Biochemist: A lone tyrosine from early in the target's chain sits in a site otherwise built from its second half. The target is an RNA polymerase sigma factor from Bacillaceae, and the binder is a 76-residue minibinder.

Target: MRRSEIISEWFQQYHQDVYNFLVYYTGKLDTEDLVQEVFIKALNGIDRFDGRSSPKTWLFSIARNVAVDESRKQKRRGSGRTVTLDKAPEVRSDRSPEDILQDHELKRQLYESIQSLKSNYREVLILRGIKDLTVAETAAVLGWSESKVKTTYSRAIKTLRMKQGGTRDE

Starting binder: DDDDDDPADQLMELIFAYALNPRVSARKRSRIARLLASGVRLSPEMFRILEELARRAGRPGRRLLRRVRRVRRAQQ

Predicted starting complex, target first:
Amino acid sequence: MRRSEIISEWFQQYHQDVYNFLVYYTGKLDTEDLVQEVFIKALNGIDRFDGRSSPKTWLFSIARNVAVDESRKQKRRGSGRTVTLDKAPEVRSDRSPEDILQDHELKRQLYESIQSLKSNYREVLILRGIKDLTVAETAAVLGWSESKVKTTYSRAIKTLRMKQGGTRDE
Amino acid sequence: DDDDDDPADQLMELIFAYALNPRVSARKRSRIARLLASGVRLSPEMFRILEELARRAGRPGRRLLRRVRRVRRAQQ
Repeated sequence: MRRSEIISEWFQQYHQDVYNFLVYYTGKLDTEDLVQEVFIKALNGIDRFDGRSSPKTWLFSIARNVAVDESRKQKRRGSGRTVTLDKAPEVRSDRSPEDILQDHELKRQLYESIQSLKSNYREVLILRGIKDLTVAETAAVLGWSESKVKTTYSRAIKTLRMKQGGTRDE
Repeated sequence: DDDDDDPADQLMELIFAYALNPRVSARKRSRIARLLASGVRLSPEMFRILEELARRAGRPGRRLLRRVRRVRRAQQ
């Protein structure tokens, strides 16, 4: 199978998960160019893919590198303002204005909570939250042991809960 | 009490996973409902998030939505 055909199949299968990862990691809703960058890098690097890891694992390793680089660029640009939400086409589904507003508010709250975490907590939360990534696959993407994935994930969840709880608990 | 059985952590994990992948299984929805019934407290923000997630699930989420609204009202 030609390289471009393989990458096209992977795009059809994984692009939504790659998009979701990039959105929650970088905090940008307009990540279509980053999605394209991931798949272009996969196309250019596929001859180095030896098949020992799954295609999903390898693709998300690329996506992680793209996301980390984008986050570094955002910090250098001094983007301290609230992320500007360029409306994605799906927000034009003609649902009620109340539904559209609540969807953006939900994404904003989760996004801000995730963005406040250390990078290793953020990475593990997002990857483990993706439906098709197991503990083992997450470990492969991050270069961690499975034990470190489980422990770091547990700590990240506790940290996220504490931040959402704010001033206290009973 | 290790880091695997705290009901509040379990509920937070389930809510986060649900938000990232809205096509959650009925098993996860049932676990959320059981944790809510056991008395795990949520902040108002987390109730709003969970309520919206259950509402967007449509028919599969109706039972969870009713449970969330009932528990939220009881905890106010």

Structural biologist: All the structures and outcomes here are computed predictions rather than measurements, and real binding may differ.

Biochemist: The first step is F16->I, in the binder's first helix. What does the phenylalanine touch?

Structural biologist: The starting binder cannot be placed reliably on the target, so its contacts are unknown. Predicted affinity is about the same after the swap. The placement stays uncertain, and the start remains the running best.

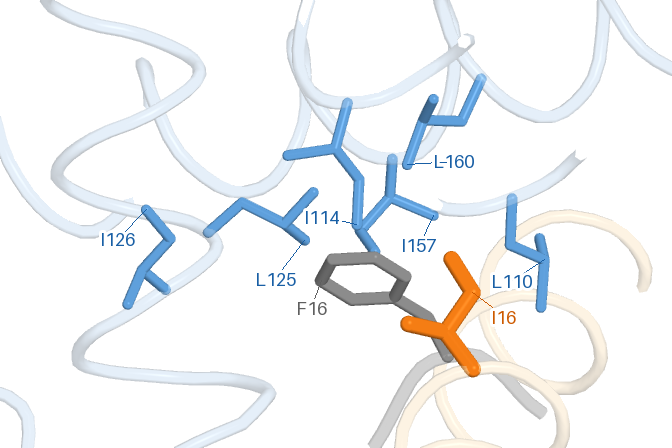
Binder swap F16->I, with the old side chain gray, the new one orange and target residues, including I114, L125 and L160, blue. Here and below, any dashes link polar atoms that lie close in one sampled model; the description keeps to bonds found in a majority of the models.

Biochemist: What about F16->H, a more polar ring at the same position?

Structural biologist: That is a poorer predicted binder, so it is dropped. It has no dependable pose either, leaving no contacts to explain the loss.

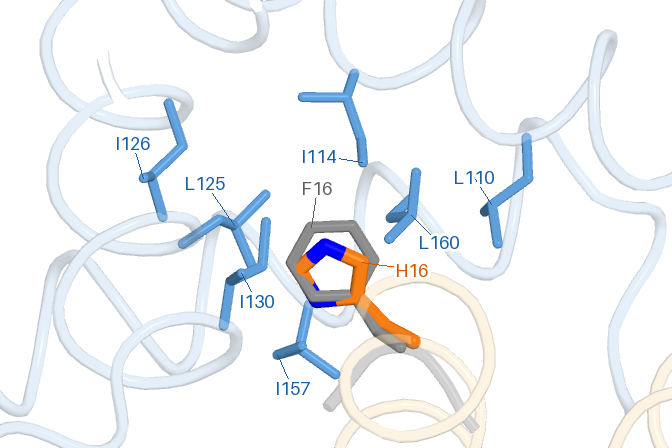
Binder swap F16->H, with target residues I114, L125, I130 and L160.

Biochemist: And N21->D, in the loop after that helix?

Structural biologist: The swap is predicted to be harmless but brings no gain, and the asparagine stays. Adding a negative charge here leaves the pose unresolved.

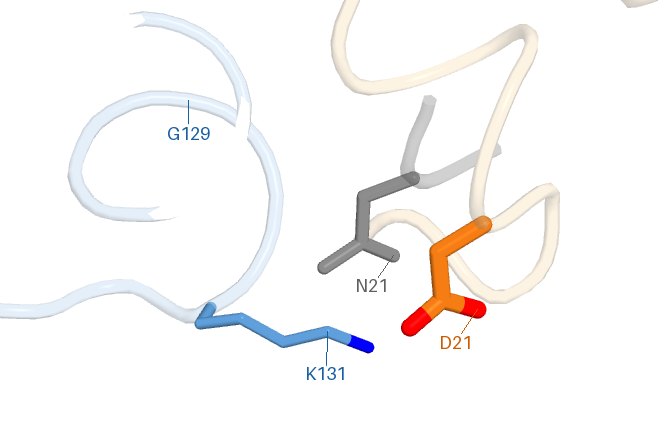
Binder swap N21->D, with target residues G129 and K131.

Biochemist: How does M12->D + A19->W fare, with both swaps in the first helix?

Structural biologist: It is predicted to bind more weakly than the start and is set aside. With two changes and no trustworthy placement, neither can be singled out.

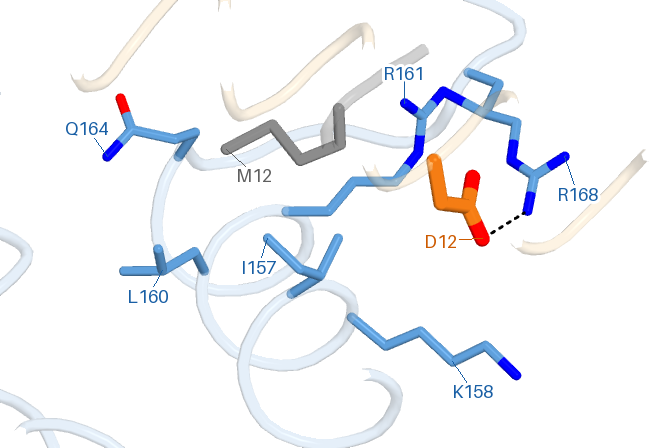
Binder swap M12->D, with target residues I157, L160, R161 and Q164.

Biochemist: L20->F puts an aromatic ring at the end of that helix. What happens?

Structural biologist: The modelled interface improves, and this becomes the running best. There is now a credible pose, with binder F20 against target Y24, the lone tyrosine, and target L110, I114 and I130. The broad ring probably fills this hydrophobic patch more fully than leucine can.

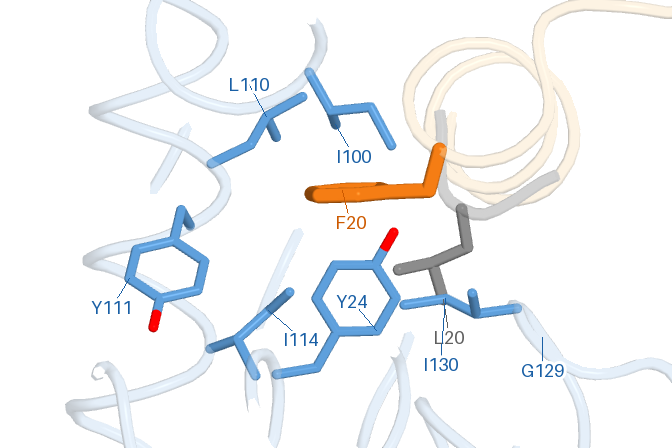
Binder swap L20->F, with target residues Y24, L110, I114 and I130.

Biochemist: On that background, what does A19->E do next door?

Structural biologist: Binder A19 makes a backbone hydrogen bond to target K107. With glutamate, predicted affinity is lower, so alanine stays. The pose becomes uncertain again. A nearby lysine does not guarantee a salt bridge, and there may be too little room for a long side chain.

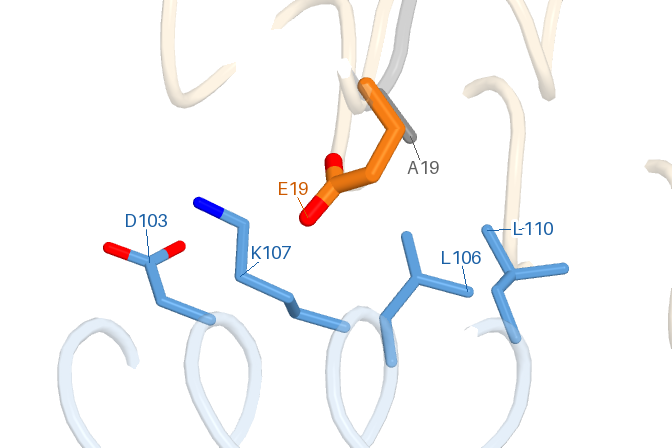
Binder swap A19->E, with target residues D103, L106, K107 and L110.

Biochemist: What about D5->L, in the binder's acidic opening loop?

Structural biologist: The aspartate has no lasting contact with the target. The variant is predicted to bind more tightly and is carried forward. Binder L5 rests on target S154, and binder D6 switches its salt bridge from target R161 to K158. Binder D9 also gains a bridge to that lysine and packing against target I157. The leucine may anchor the loop and so help position the neighbouring acids.

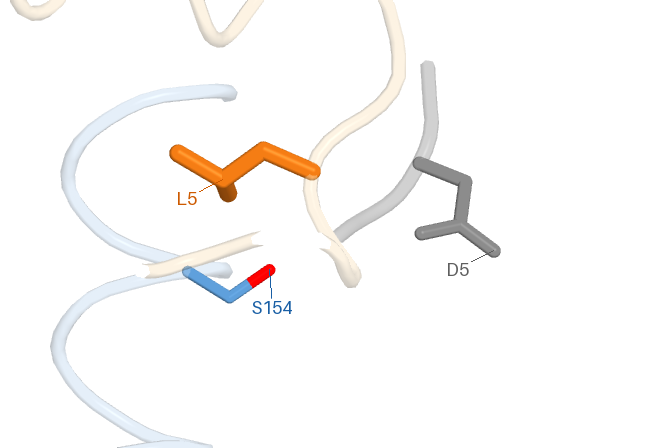
Binder swap D5->L, with target residue S154.

Biochemist: Back in the first helix, what comes of A8->Y + F16->L?

Structural biologist: Binder A8 lies against target R161, while binder F16 touches target I114, L125, G129, I130 and L160. The modelled interface deteriorates, and neither swap is kept. The tyrosine still meets target R161, but the leucine loses target I114 and L125. The pose shifts, returning binder D6 from target K158 to R161, taking binder E13 off target I157 and bringing binder E52 near the like-charged target D103. Either swap, or both, could be responsible.

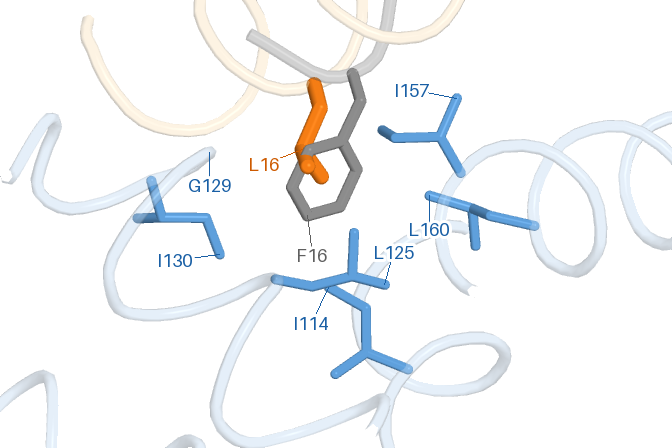
Binder swap F16->L, with target residues I114, L125, G129, I130 and L160.

Biochemist: And M12->E, midway between those positions?

Structural biologist: Binder M12 nestles among target I157, L160, R161 and Q164. Predicted affinity is far lower with glutamate, so methionine stays. No reliable pose remains. The likely cost is burying a charge against hydrophobic side chains, which the nearby arginine apparently cannot offset.

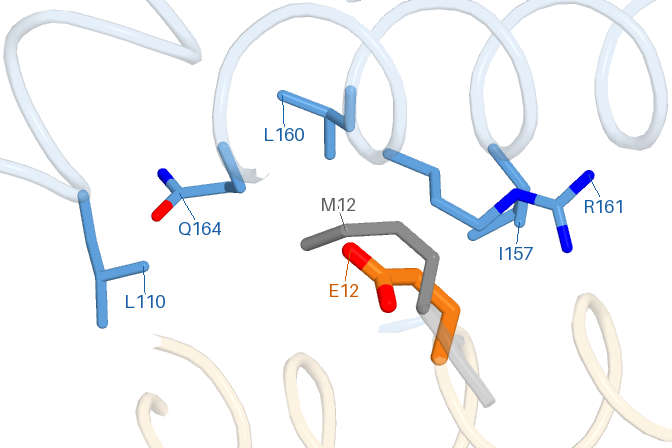
Binder swap M12->E, with target residues I157, L160, R161 and Q164.

Biochemist: What does D9->L do, one turn earlier?

Structural biologist: Binder D9 leans on target I157 and K158 and forms salt bridges with target K158 and R161. The leucine variant is a much poorer predicted binder and is dropped. It cannot be placed with confidence. A purely nonpolar side chain probably leaves the polar groups on this part of the target without a partner.

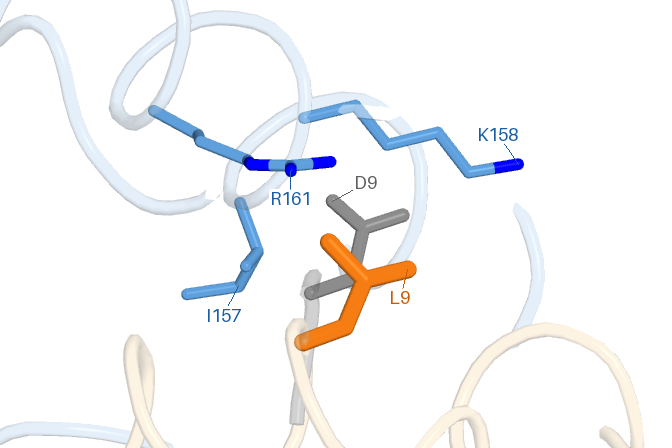
Binder swap D9->L, with target residues I157, K158 and R161.

Biochemist: F16->I comes up again, now in a binder carrying L5 and F20. How does it compare?

Structural biologist: The phenylalanine contacts target I114, L125, G129, I130 and L160. Here the swap is predicted to be helpful, and it joins the running best. Binder I16 keeps target L125, I130 and L160, while binder E13 loses its packing on target I157. The contacts alone do not explain the gain. Perhaps the compact, branched shape fits well once binder F20 occupies the adjoining patch, since the same swap makes little difference in the starting binder.

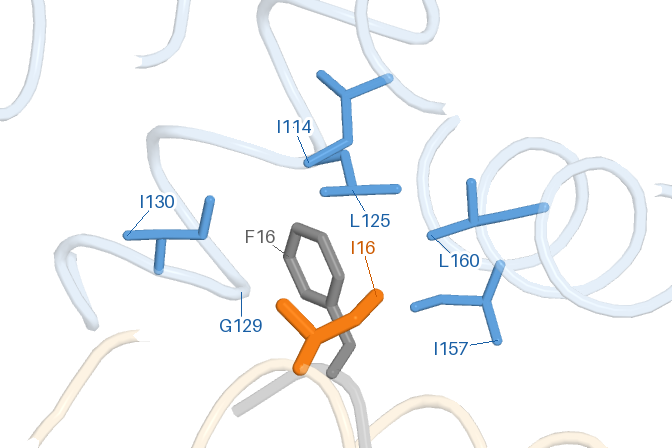
Binder swap F16->I, with target residues I114, L125, I130 and L160.

Biochemist: What about L11->Q + E45->Q, in the first and third helices?

Structural biologist: Binder L11 has no consistent target partner, while binder E45 hydrogen-bonds to target Q109 and lies against target Q164. Together the swaps give higher predicted affinity, and both are kept. Binder Q11 still has no steady partner, and binder Q45 only grazes target Q102.

The pose shifts, however. Binder D3 gains a salt bridge with target R128 and packing on target Y153. Binder I15 replaces binder I49 against target L106, and binder M46 leaves target R161. The benefit may come from this reseating, but neither swap can take the credit alone.

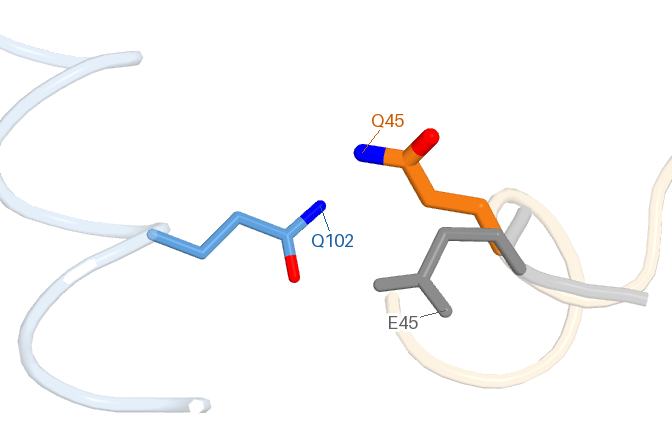
Binder swap E45->Q, with target residue Q102 and the old binder laid onto the new pose.

Biochemist: How does D9->N fare, trading the acid for an amide?

Structural biologist: The aspartate still bridges to target K158 and R161. Predicted affinity is essentially unchanged, and the running best keeps D9. Asparagine preserves the packing on target I157 and K158 and hydrogen-bonds to target R161. Set beside the leucine result, this suggests that polarity matters more here than charge.

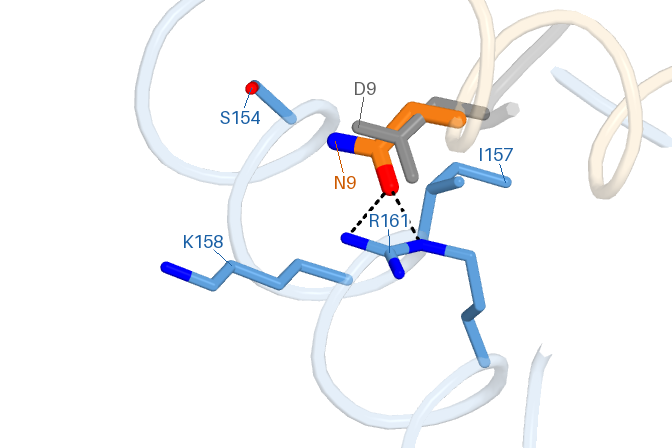
Binder swap D9->N, with target residues I157, K158 and R161.

Biochemist: And F20->W, which enlarges the ring?

Structural biologist: Binder F20 now sits among target Y24, K107, L110, Y111, I114 and I130. The swap is predicted to be harmful, so phenylalanine stays. Tryptophan adds a hydrogen bond to target Y24 and retains the other contacts except target K107. The patch seems to have a preferred size and shape, which phenylalanine matches better than leucine or tryptophan.

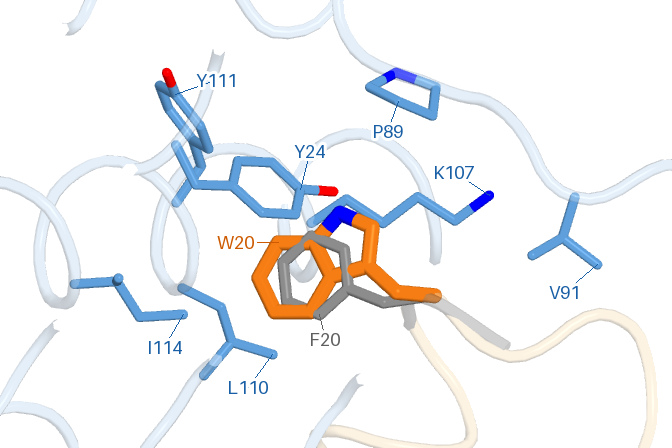
Binder swap F20->W, with target residues Y24, K107, L110, Y111 and I114.

Biochemist: R55->E reverses a charge in the third helix. What follows?

Structural biologist: Binder R55 only brushes target R92. The modelled interface is about as good as before, and the swap is not adopted. The glutamate finds no stable contact. Binder M12 loses its contact with target Q164, while binder R56 is no longer near the like-charged target R95. The position is probably too peripheral to matter much.

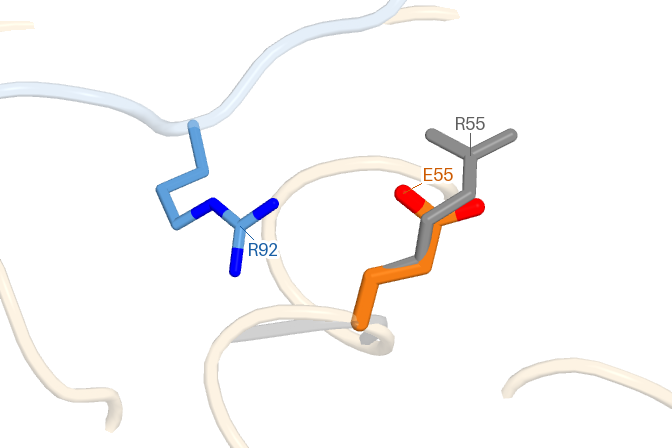
Binder swap R55->E, with target residue R92.

Biochemist: What about D9->Q, a longer amide?

Structural biologist: Binder D9 has its salt bridges to target K158 and R161, and its packing on target I157 and K158. The variant is predicted to bind about as tightly, leaving the running best as it is. Glutamine hydrogen-bonds to the side chain and backbone of target S154 and still touches target I157, while binder L5 gains contact with target Y153. Again, hydrogen bonds appear able to stand in for salt bridges.

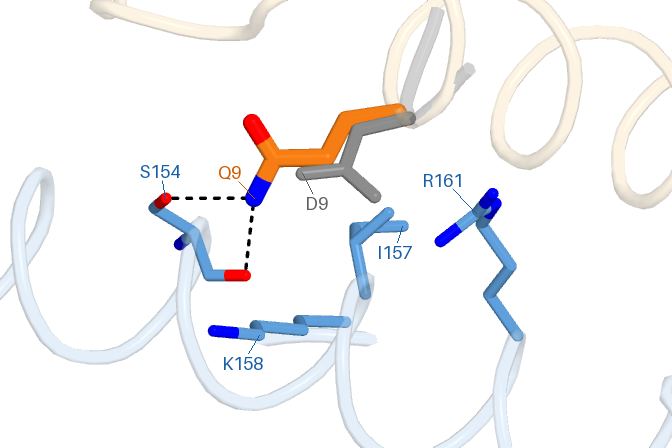
Binder swap D9->Q, with target residues S154, I157, K158 and R161.

Biochemist: Which design is best overall?

Structural biologist: The one carrying D5->L + L11->Q + F16->I + L20->F + E45->Q, a far better predicted binder than the start, with a confidently modelled interface.

Its sequence: DDDDLDPADQQMELIIAYAFNPRVSARKRSRIARLLASGVRLSPQMFRILEELARRAGRPGRRLLRRVRRVRRAQQ

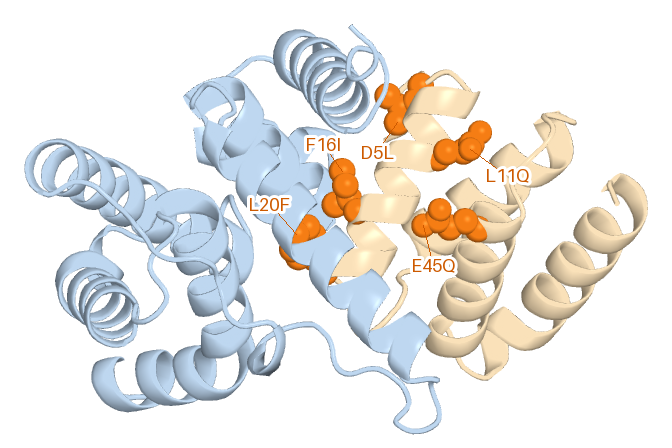
The whole final complex, with the target pale blue, the binder pale orange and the side chains that differ from the start as orange spheres.

Biochemist: So what does this target want from a binder?

Structural biologist: The predictions favor a hydrophobic stripe along the binder's first helix. That means phenylalanine at 20 for the patch around target Y24, isoleucine at 16 against target I130 and L160, and methionine at 12 beside target I157. They also favor leucine at binder position 5, and a hydrogen-bonding side chain at 9, where aspartate, asparagine and glutamine do about equally well.

Polar contacts surround the stripe. Binder D3 pairs with target R128, binder E13 with target Y153, binder Y18 with target R95 and D103, and binder R27 and K28 with target D132.

On the binder, the predictions argue against acids at 12 or 19, leucine at 9 and tryptophan at 20. Histidine at 16 is also disfavored, at least in the starting background.